# Side-chain replacements in a minibinder against a helix-turn-helix protein

Our target was a helix-turn-helix conjugative transposon-like domain-containing protein from the Terrabacteria group.

Target sequence: MTYETVVAATHGDPVAAEEVLEHFDSAIDGLCTHAFVDEGGHTEYGVDTQMKTEMQGRLLTAMLHFKP

Starting binder: NKLKNAKSAEEIVKQIEKALKELIKVAAAFNTEDDDKLEKKLKDLKKELKEIEKVIKENVEEDDEEYHALKAYLIAIQEMNDALLSFVERRKNQ

Backbone model:
């Protein structure tokens, strides 16, 4: 992702904003993908939904309140 | 000599993306690495992100659109690093 895309997103360009969100969503998925034990005691590799939800919320808040 | 050229902004973006790749690598070991080691790596990355913030401030004018774009990108990564650090700290204290 280039600085040009980030600049366009901060100006409200919906295509650039979608690209930024997709970029961070993929990064968040990567950051939250790890081994965990499910309800049945099985080890699975997948996205930690609680961690993802918190991280998305923090990121969205930071981006929406970003002041130049 | 105020810095406004695309080359310097591109270098800063590369530093930011390198830090994100390191963060993803640390996160991959979230359930297999020792919590004290994870915390140290995330705190070290937090320091690295602070240094990148200083580089942006020193090399890009605050009234330049590139400054705000670089800060927004960095802030997103700082928030992701802080979120992981928060999860590790909470897990250690349980």
């Amino acid at each position: 992702m280039t600085y040009e895309t980030v600049v366009a997103a901060t100006h409200g360009d919906p295509v650039a904003a979608e690209e930024v969100l997709e970029h961070f969503d993929s990064a968040i998925d990567g950051l939250c993908t790890h081994a965990f034990v499910d309800e049945g005691g099985h080890t699975e590799y997948g996205v930690d939904t609680q961690m993802k939800t918190e991280m998305q919320g923090r990121l969205l808040t930071a981006m929406l309140h970003f002041k130049p | 000599n105020k810095l406004k050229n695309a080359k310097s902004a591109e270098e800063i973006v590369k530093q930011i993306e390198k830090a994100l790749k390191e963060l993803i690598k640390v996160a991959a070991a979230f359930n297999t690495e020792d919590d004290d080691k994870l915390e140290k790596k995330l705190k070290d990355l937090k320091k690295e992100l602070k240094e990148i913030e200083k580089v942006i401030k020193e090399n890009v004018e605050e009234d330049d659109e590139e400054y705000h774009a670089l800060k927004a990108y960095l802030i997103a990564i700082q928030e992701m690093n802080d979120a992981l650090l928060s999860f590790v700290e909470r897990r250690k204290n349980q």

Every structure and outcome here was computed, and none was measured.

## Round 1: isoleucine 24 to methionine, phenylalanine 30 to arginine, aspartate 82 to glutamate

In the starting binder, Ile24 rested on the target's Leu31, Phe30 lay against its His34 and Met51, and Asp82 grazed its Arg58. Together, the replacements produced a predicted loss in binding. No reliable pose emerged, so we could not single out a cause, and the starting design remained the current lead.

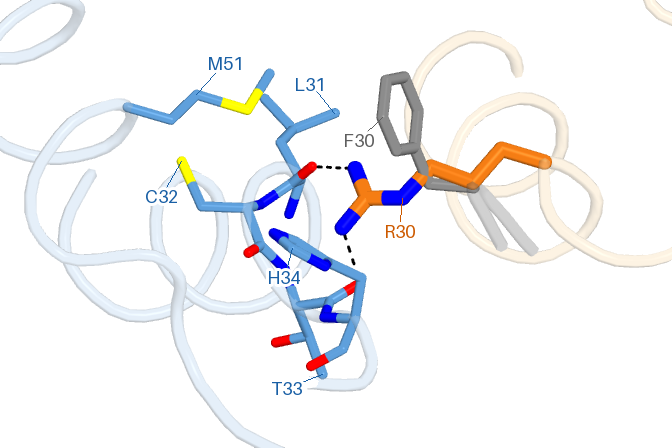
Binder phenylalanine 30 to arginine near target Leu31, His34 and Met51, with the old side chain gray, the new one orange and target residues blue. Here and below, any dashes link polar atoms that lie close in one sampled model; the text counts only contacts that most of the models share.

## Round 2: glutamate 66 to phenylalanine, alanine 76 to leucine

Both sat on the binder's third helix, Glu66 brushing the target's Tyr3 and Ala76 meeting its Phe24. The predictions suggested this pair might make a more potent binder, and it became the current lead. The new phenylalanine settled against Tyr3, while the leucine reached target Leu59 as well as Phe24. Either may have helped by covering more nonpolar surface.

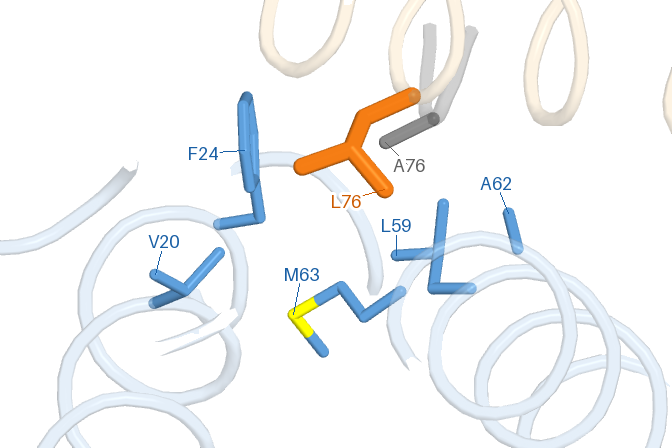
Binder alanine 76 to leucine, among target Phe24, Leu59 and Met63.

## Round 3: tyrosine 67 to isoleucine, aspartate 82 to glutamate

The binder's Tyr67 leaned on target Pro68, and Asp82 skimmed target Arg58. Upon these replacements, the complex was predicted to form less readily, so we kept neither. Isoleucine found no lasting contact, and glutamate still only skimmed the arginine. Losing the ring against proline was a plausible cause, though untested alone.

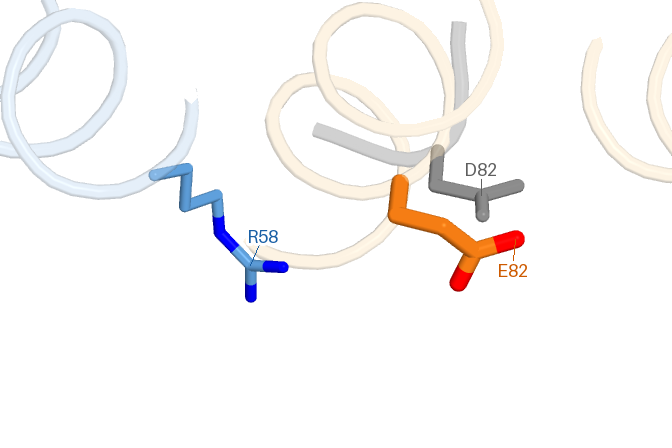
Binder aspartate 82 to glutamate, beside target Arg58.

## Round 4: tyrosine 73 to phenylalanine

On the binder's third helix, Tyr73 touched the target's Met1 and Phe24. The replacement rendered the binder less potent in the prediction and was dropped. The complex could not be placed with confidence. Only a hydroxyl had gone, which suggested that it mattered, although those packing contacts did not show why.

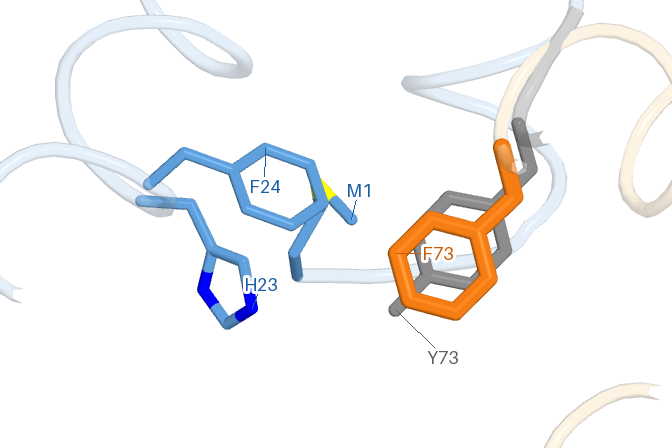
Binder tyrosine 73 to phenylalanine, near target Met1, His23 and Phe24.

## Round 5: tyrosine 73 to methionine

Next, that same ring against target Met1 and Phe24 gave way to a flexible chain. The modelled interface was likely worse than the current lead's, and tyrosine stayed. Methionine left both partners and merely brushed the target's Tyr3 and Val6. Since phenylalanine had also fallen short, nonpolar character alone seemed insufficient.

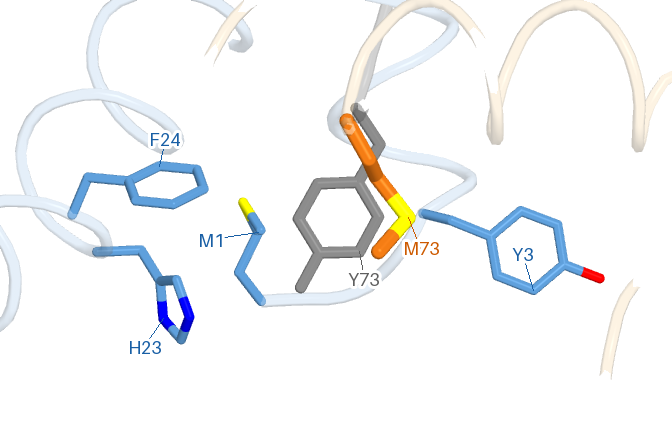
Binder tyrosine 73 to methionine, near target Met1, Tyr3, His23 and Phe24.

## Round 6: alanine 27 to leucine, phenylalanine 66 to arginine

Ala27, on the binder's first helix, sat against target Leu31, while binder Phe66 covered target Tyr3. Introduced into the current lead, the pair produced a large predicted loss in binding and was discarded. Without a dependable pose, we could not distinguish crowding at one site from lost aromatic packing at the other.

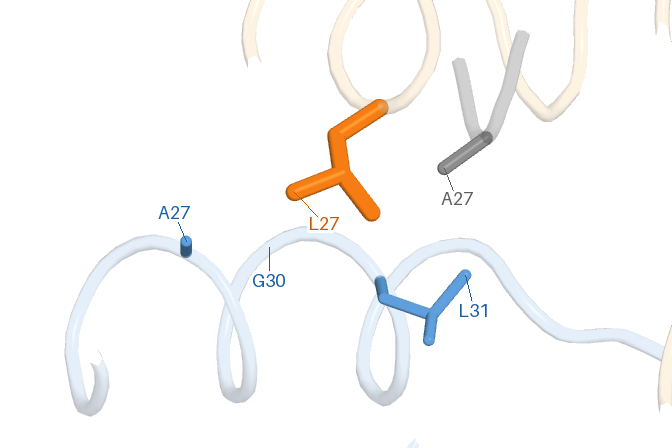
Binder alanine 27 to leucine, facing target Ala27, Gly30 and Leu31.

## Round 7: glutamate 79 to tyrosine, serine 86 to tyrosine, phenylalanine 87 to lysine

The binder's Glu79 formed a salt bridge with target Arg58, which Ser86 just reached, and Phe87 lay on target Met51 and Glu54. The modelling indicated that this trio might leave the binder far less potent, and we set it aside. No convincing pose remained. Removing a charge pair and putting lysine against methionine could each have been costly.

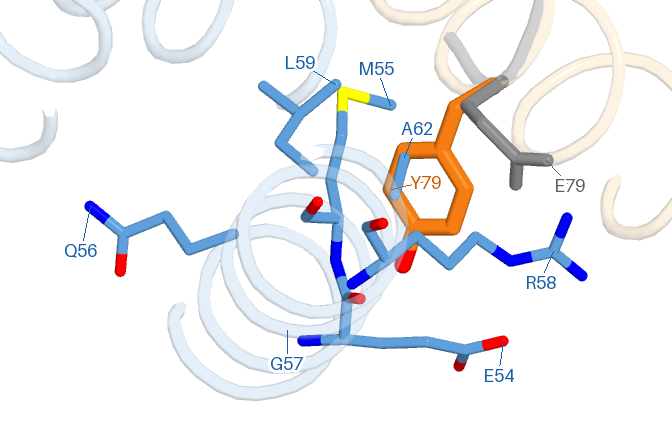
Binder glutamate 79 to tyrosine, laid onto the earlier design's pose near target Met55, Arg58 and Ala62.

## Round 8: alanine 27 to leucine

This time the binder's Ala27, against target Leu31, changed alone. The complex was predicted to form much less readily, so alanine stayed. Again the pose was uncertain. The helices probably approached too closely for leucine, and this replacement could by itself account for round 6.

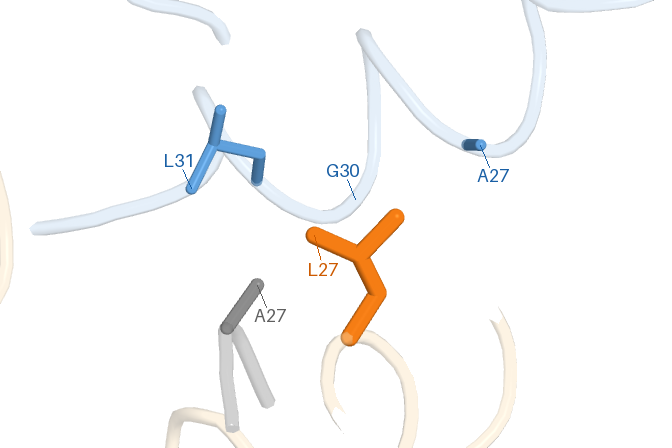
Binder alanine 27 to leucine, opposite target Ala27, Gly30 and Leu31.

## Round 9: asparagine 31 to aspartate

From a binder loop, Asn31 touched target His34 and hydrogen-bonded to the backbone of Thr33 and Ala35 in the same strand. Aspartate rendered the binder far more potent in the prediction and joined the current lead. It packed against His34 and Ala35, keeping only the Ala35 hydrogen bond, while binder Phe87 shifted from target Glu54 to His34. A carboxylate can accept a strong hydrogen bond from a backbone amide, but the contacts did not explain so large a gain.

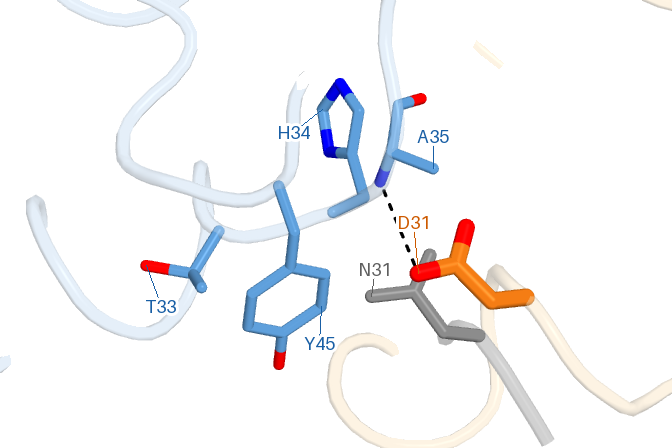
Binder asparagine 31 to aspartate, beside target Thr33, His34 and Ala35.

## Round 10: alanine 69 to leucine

The binder's Ala69, on the third helix, touched target Tyr3. With leucine, the computed interface was likely better, and we carried it forward. Leucine reached target Met1, while binder His68 moved onto Tyr3 and binder Ala72 met target Val6. Fuller packing around the target's amino terminus apparently outweighed His68 losing its hydrogen bond to target Thr10, and binder Glu65 approaching the like-charged target Glu4.

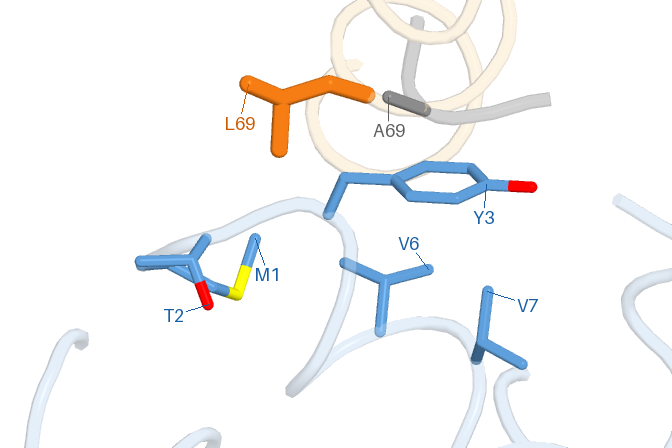
Binder alanine 69 to leucine, near target Met1, Tyr3 and Val6.

## Round 11: isoleucine 75 to lysine

Further along that helix, Ile75 rested on the target's Phe66. Lysine produced a predicted loss in binding and was not kept. It touched both Phe66 and target Ala62, but binder Leu69 slipped from target Met1 to Tyr3. A charged, flexible chain probably suited this nonpolar patch less well.

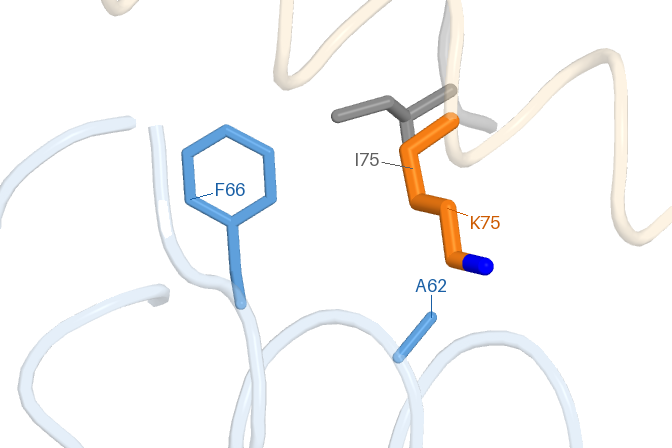
Binder isoleucine 75 to lysine, against target Ala62 and Phe66.

## Round 12: aspartate 82 to alanine

We returned to the binder's Asp82, at the fringe of target Arg58. The prediction suggested alanine might leave the binder about equally potent, and the current lead stood. Alanine also grazed the arginine, so the acid had probably contributed little.

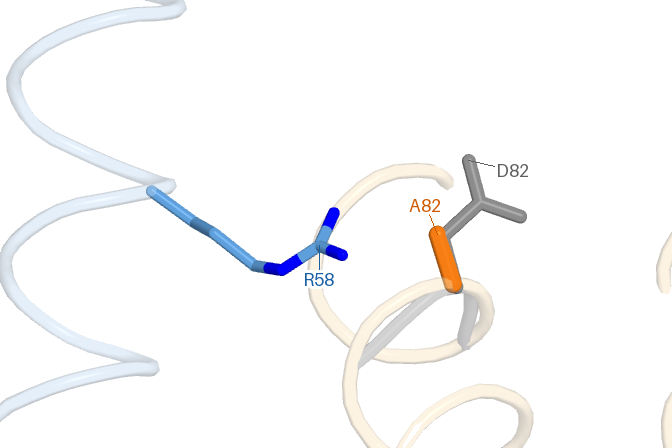
Binder aspartate 82 to alanine, next to target Arg58.

## Round 13: tyrosine 73 to phenylalanine, methionine 80 to lysine, arginine 91 to alanine

By now, binder Tyr73 hydrogen-bonded to target His23 besides touching Met1 and Phe24. Binder Met80 nestled among target Phe24, Leu31, Met55 and Leu59, while Arg91 had no regular partner. Upon these replacements, the modelled complex formed far less readily, and all were dropped. There was no trustworthy pose. Phenylalanine could not make the His23 bond, and burying lysine may have compounded the loss.

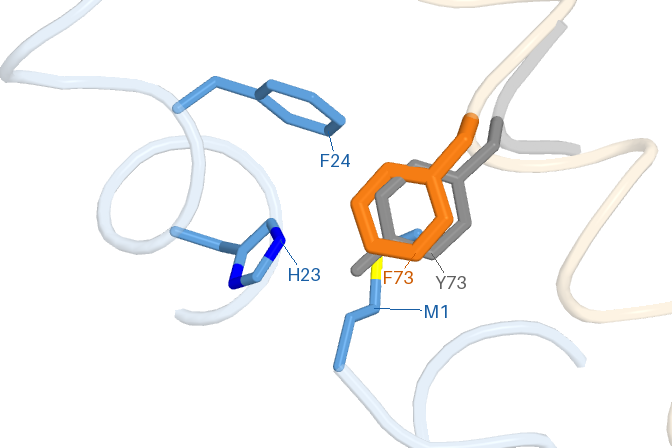
Binder tyrosine 73 to phenylalanine, laid onto the earlier design's pose near target Met1, His23 and Phe24.

## Round 14: isoleucine 24 to leucine, phenylalanine 30 to leucine, alanine 72 to phenylalanine

The binder's Ile24 touched target Ala27 and Leu31, Phe30 touched target His34, and Ala72 touched target Val6 and Phe66. The trio rendered the binder more potent in the prediction and became the current lead. Leu24 added target Gly30, Leu30 held on to His34, and Phe72 additionally reached target Met1, Val20 and Met63. Improved nonpolar fit was a likely reason, but this round could not say where.

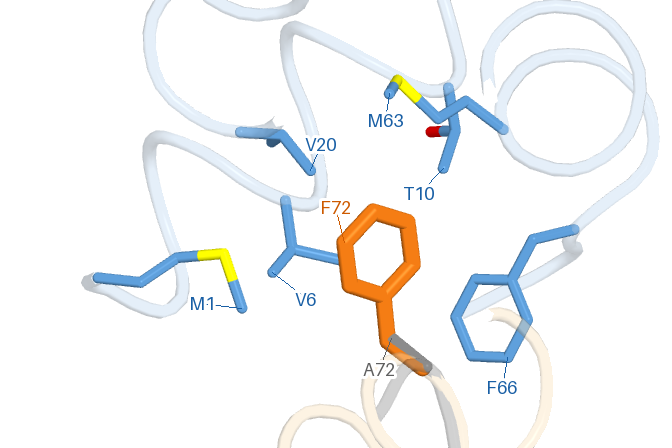
Binder alanine 72 to phenylalanine, among target Met1, Val6, Val20, Met63 and Phe66.

## Round 15: phenylalanine 72 to alanine

We then reversed one replacement, removing the binder ring that lay among target Met1, Val6, Val20, Met63 and Phe66. The predicted interface was likely about equal, so the current lead kept phenylalanine. Alanine retained Val6 and Phe66, while binder Leu69 and Leu76 recovered Met1 and Met63, respectively. Neighbors apparently compensated, suggesting that the previous gain came from Leu24, Leu30 or both.

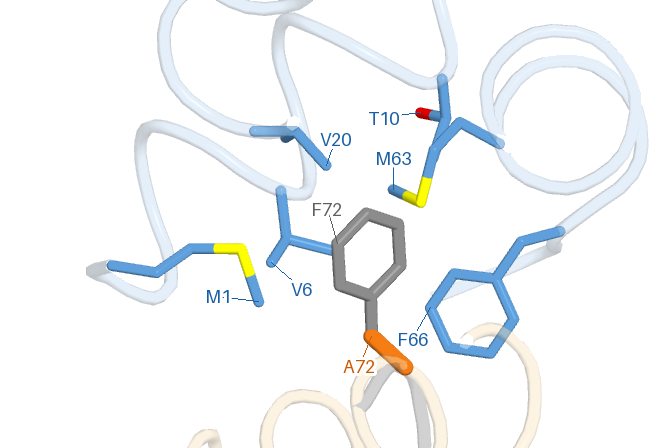
Binder phenylalanine 72 to alanine, among target Met1, Val6, Val20, Met63 and Phe66.

## Round 16: methionine 80 to tryptophan

The binder's Met80 occupied the pocket lined by target Phe24, Leu31, Met55 and Leu59. Tryptophan produced a large predicted loss in binding and was rejected. It gave up Leu59, reached target Ala27, Ile28 and Arg58, and hydrogen-bonded to the Met55 backbone. However, binder Leu20 and Lys71 lost their hold on target Ala27 and Phe66, respectively. The rigid ring probably disturbed the surrounding fit.

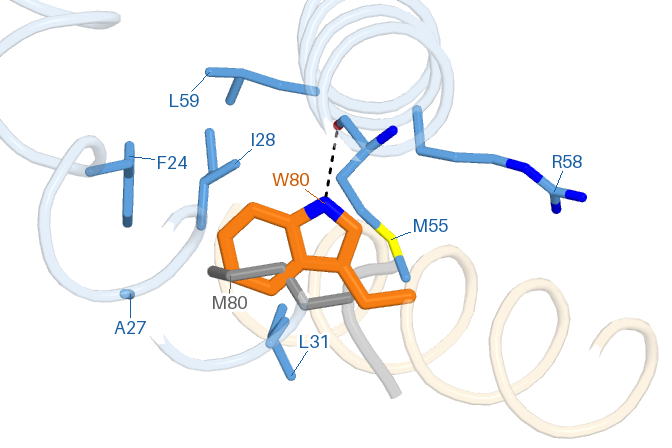
Binder methionine 80 to tryptophan, among target Phe24, Leu31, Met55 and Leu59.

## Round 17: leucine 23 to tyrosine, isoleucine 75 to valine

The binder's Leu23 lay against target Leu31, and Ile75 against target Phe66. The predictions indicated that the pair might render the binder far less potent, and neither was kept. Tyrosine scarcely reached Leu31, whereas valine still met Phe66. That hinted at position 23, although the two were never separated.

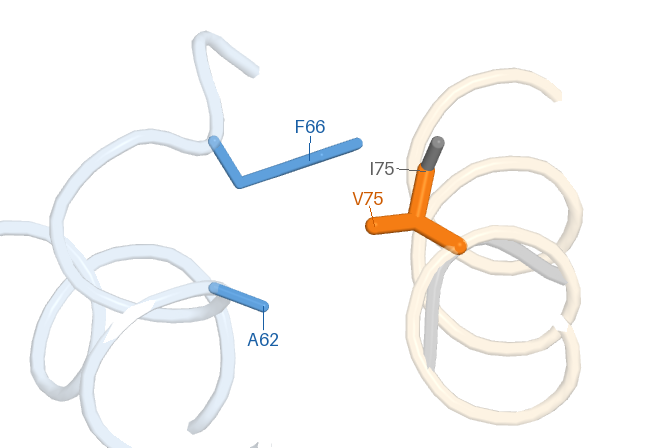
Binder isoleucine 75 to valine, near target Ala62 and Phe66.

## What this target wants from a binder

The best design came from round 14 and was predicted to bind far better than the start. It carried Leu24, Leu30, Asp31, Phe66, Leu69, Phe72 and Leu76.

Final binder: NKLKNAKSAEEIVKQIEKALKELLKVAAALDTEDDDKLEKKLKDLKKELKEIEKVIKENVEEDDEFYHLLKFYLILIQEMNDALLSFVERRKNQ

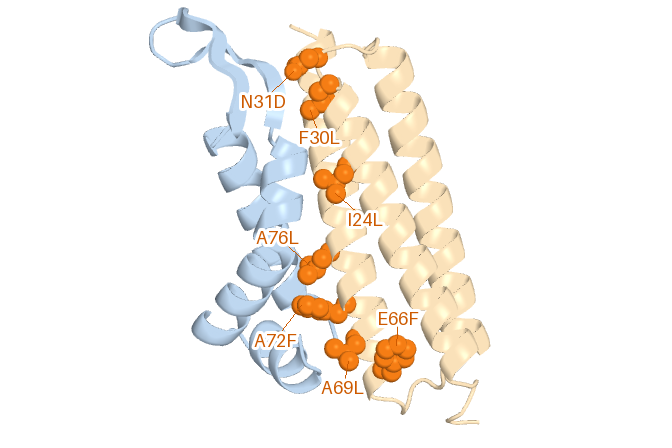
The final complex, with the target pale blue, the binder pale orange and side chains that differ from the start as orange spheres.

The predictions favored a closely fitted nonpolar core, with binder Leu76 and Met80 against target Phe24 and Leu59, and binder Leu23, Leu24 and a small Ala27 around target Leu31. They also favored binder Leu69 near the target's amino terminus and Ile75 on target Phe66. Binder position 72 accepted alanine or phenylalanine, and position 82 aspartate or alanine.

Among polar groups, they favored binder Asp31 at the target's Ala35 backbone and Tyr73 beside target His23. The best design also retained salt bridges from binder Glu79 to target Arg58 and from binder Arg90 to target Glu54, though neither was tested alone.

They argued against extra bulk at binder positions 27 and 80, lysine on the nonpolar patches, and giving up the tyrosine at 73. Fit appeared to matter more than how many neighbors a side chain touched.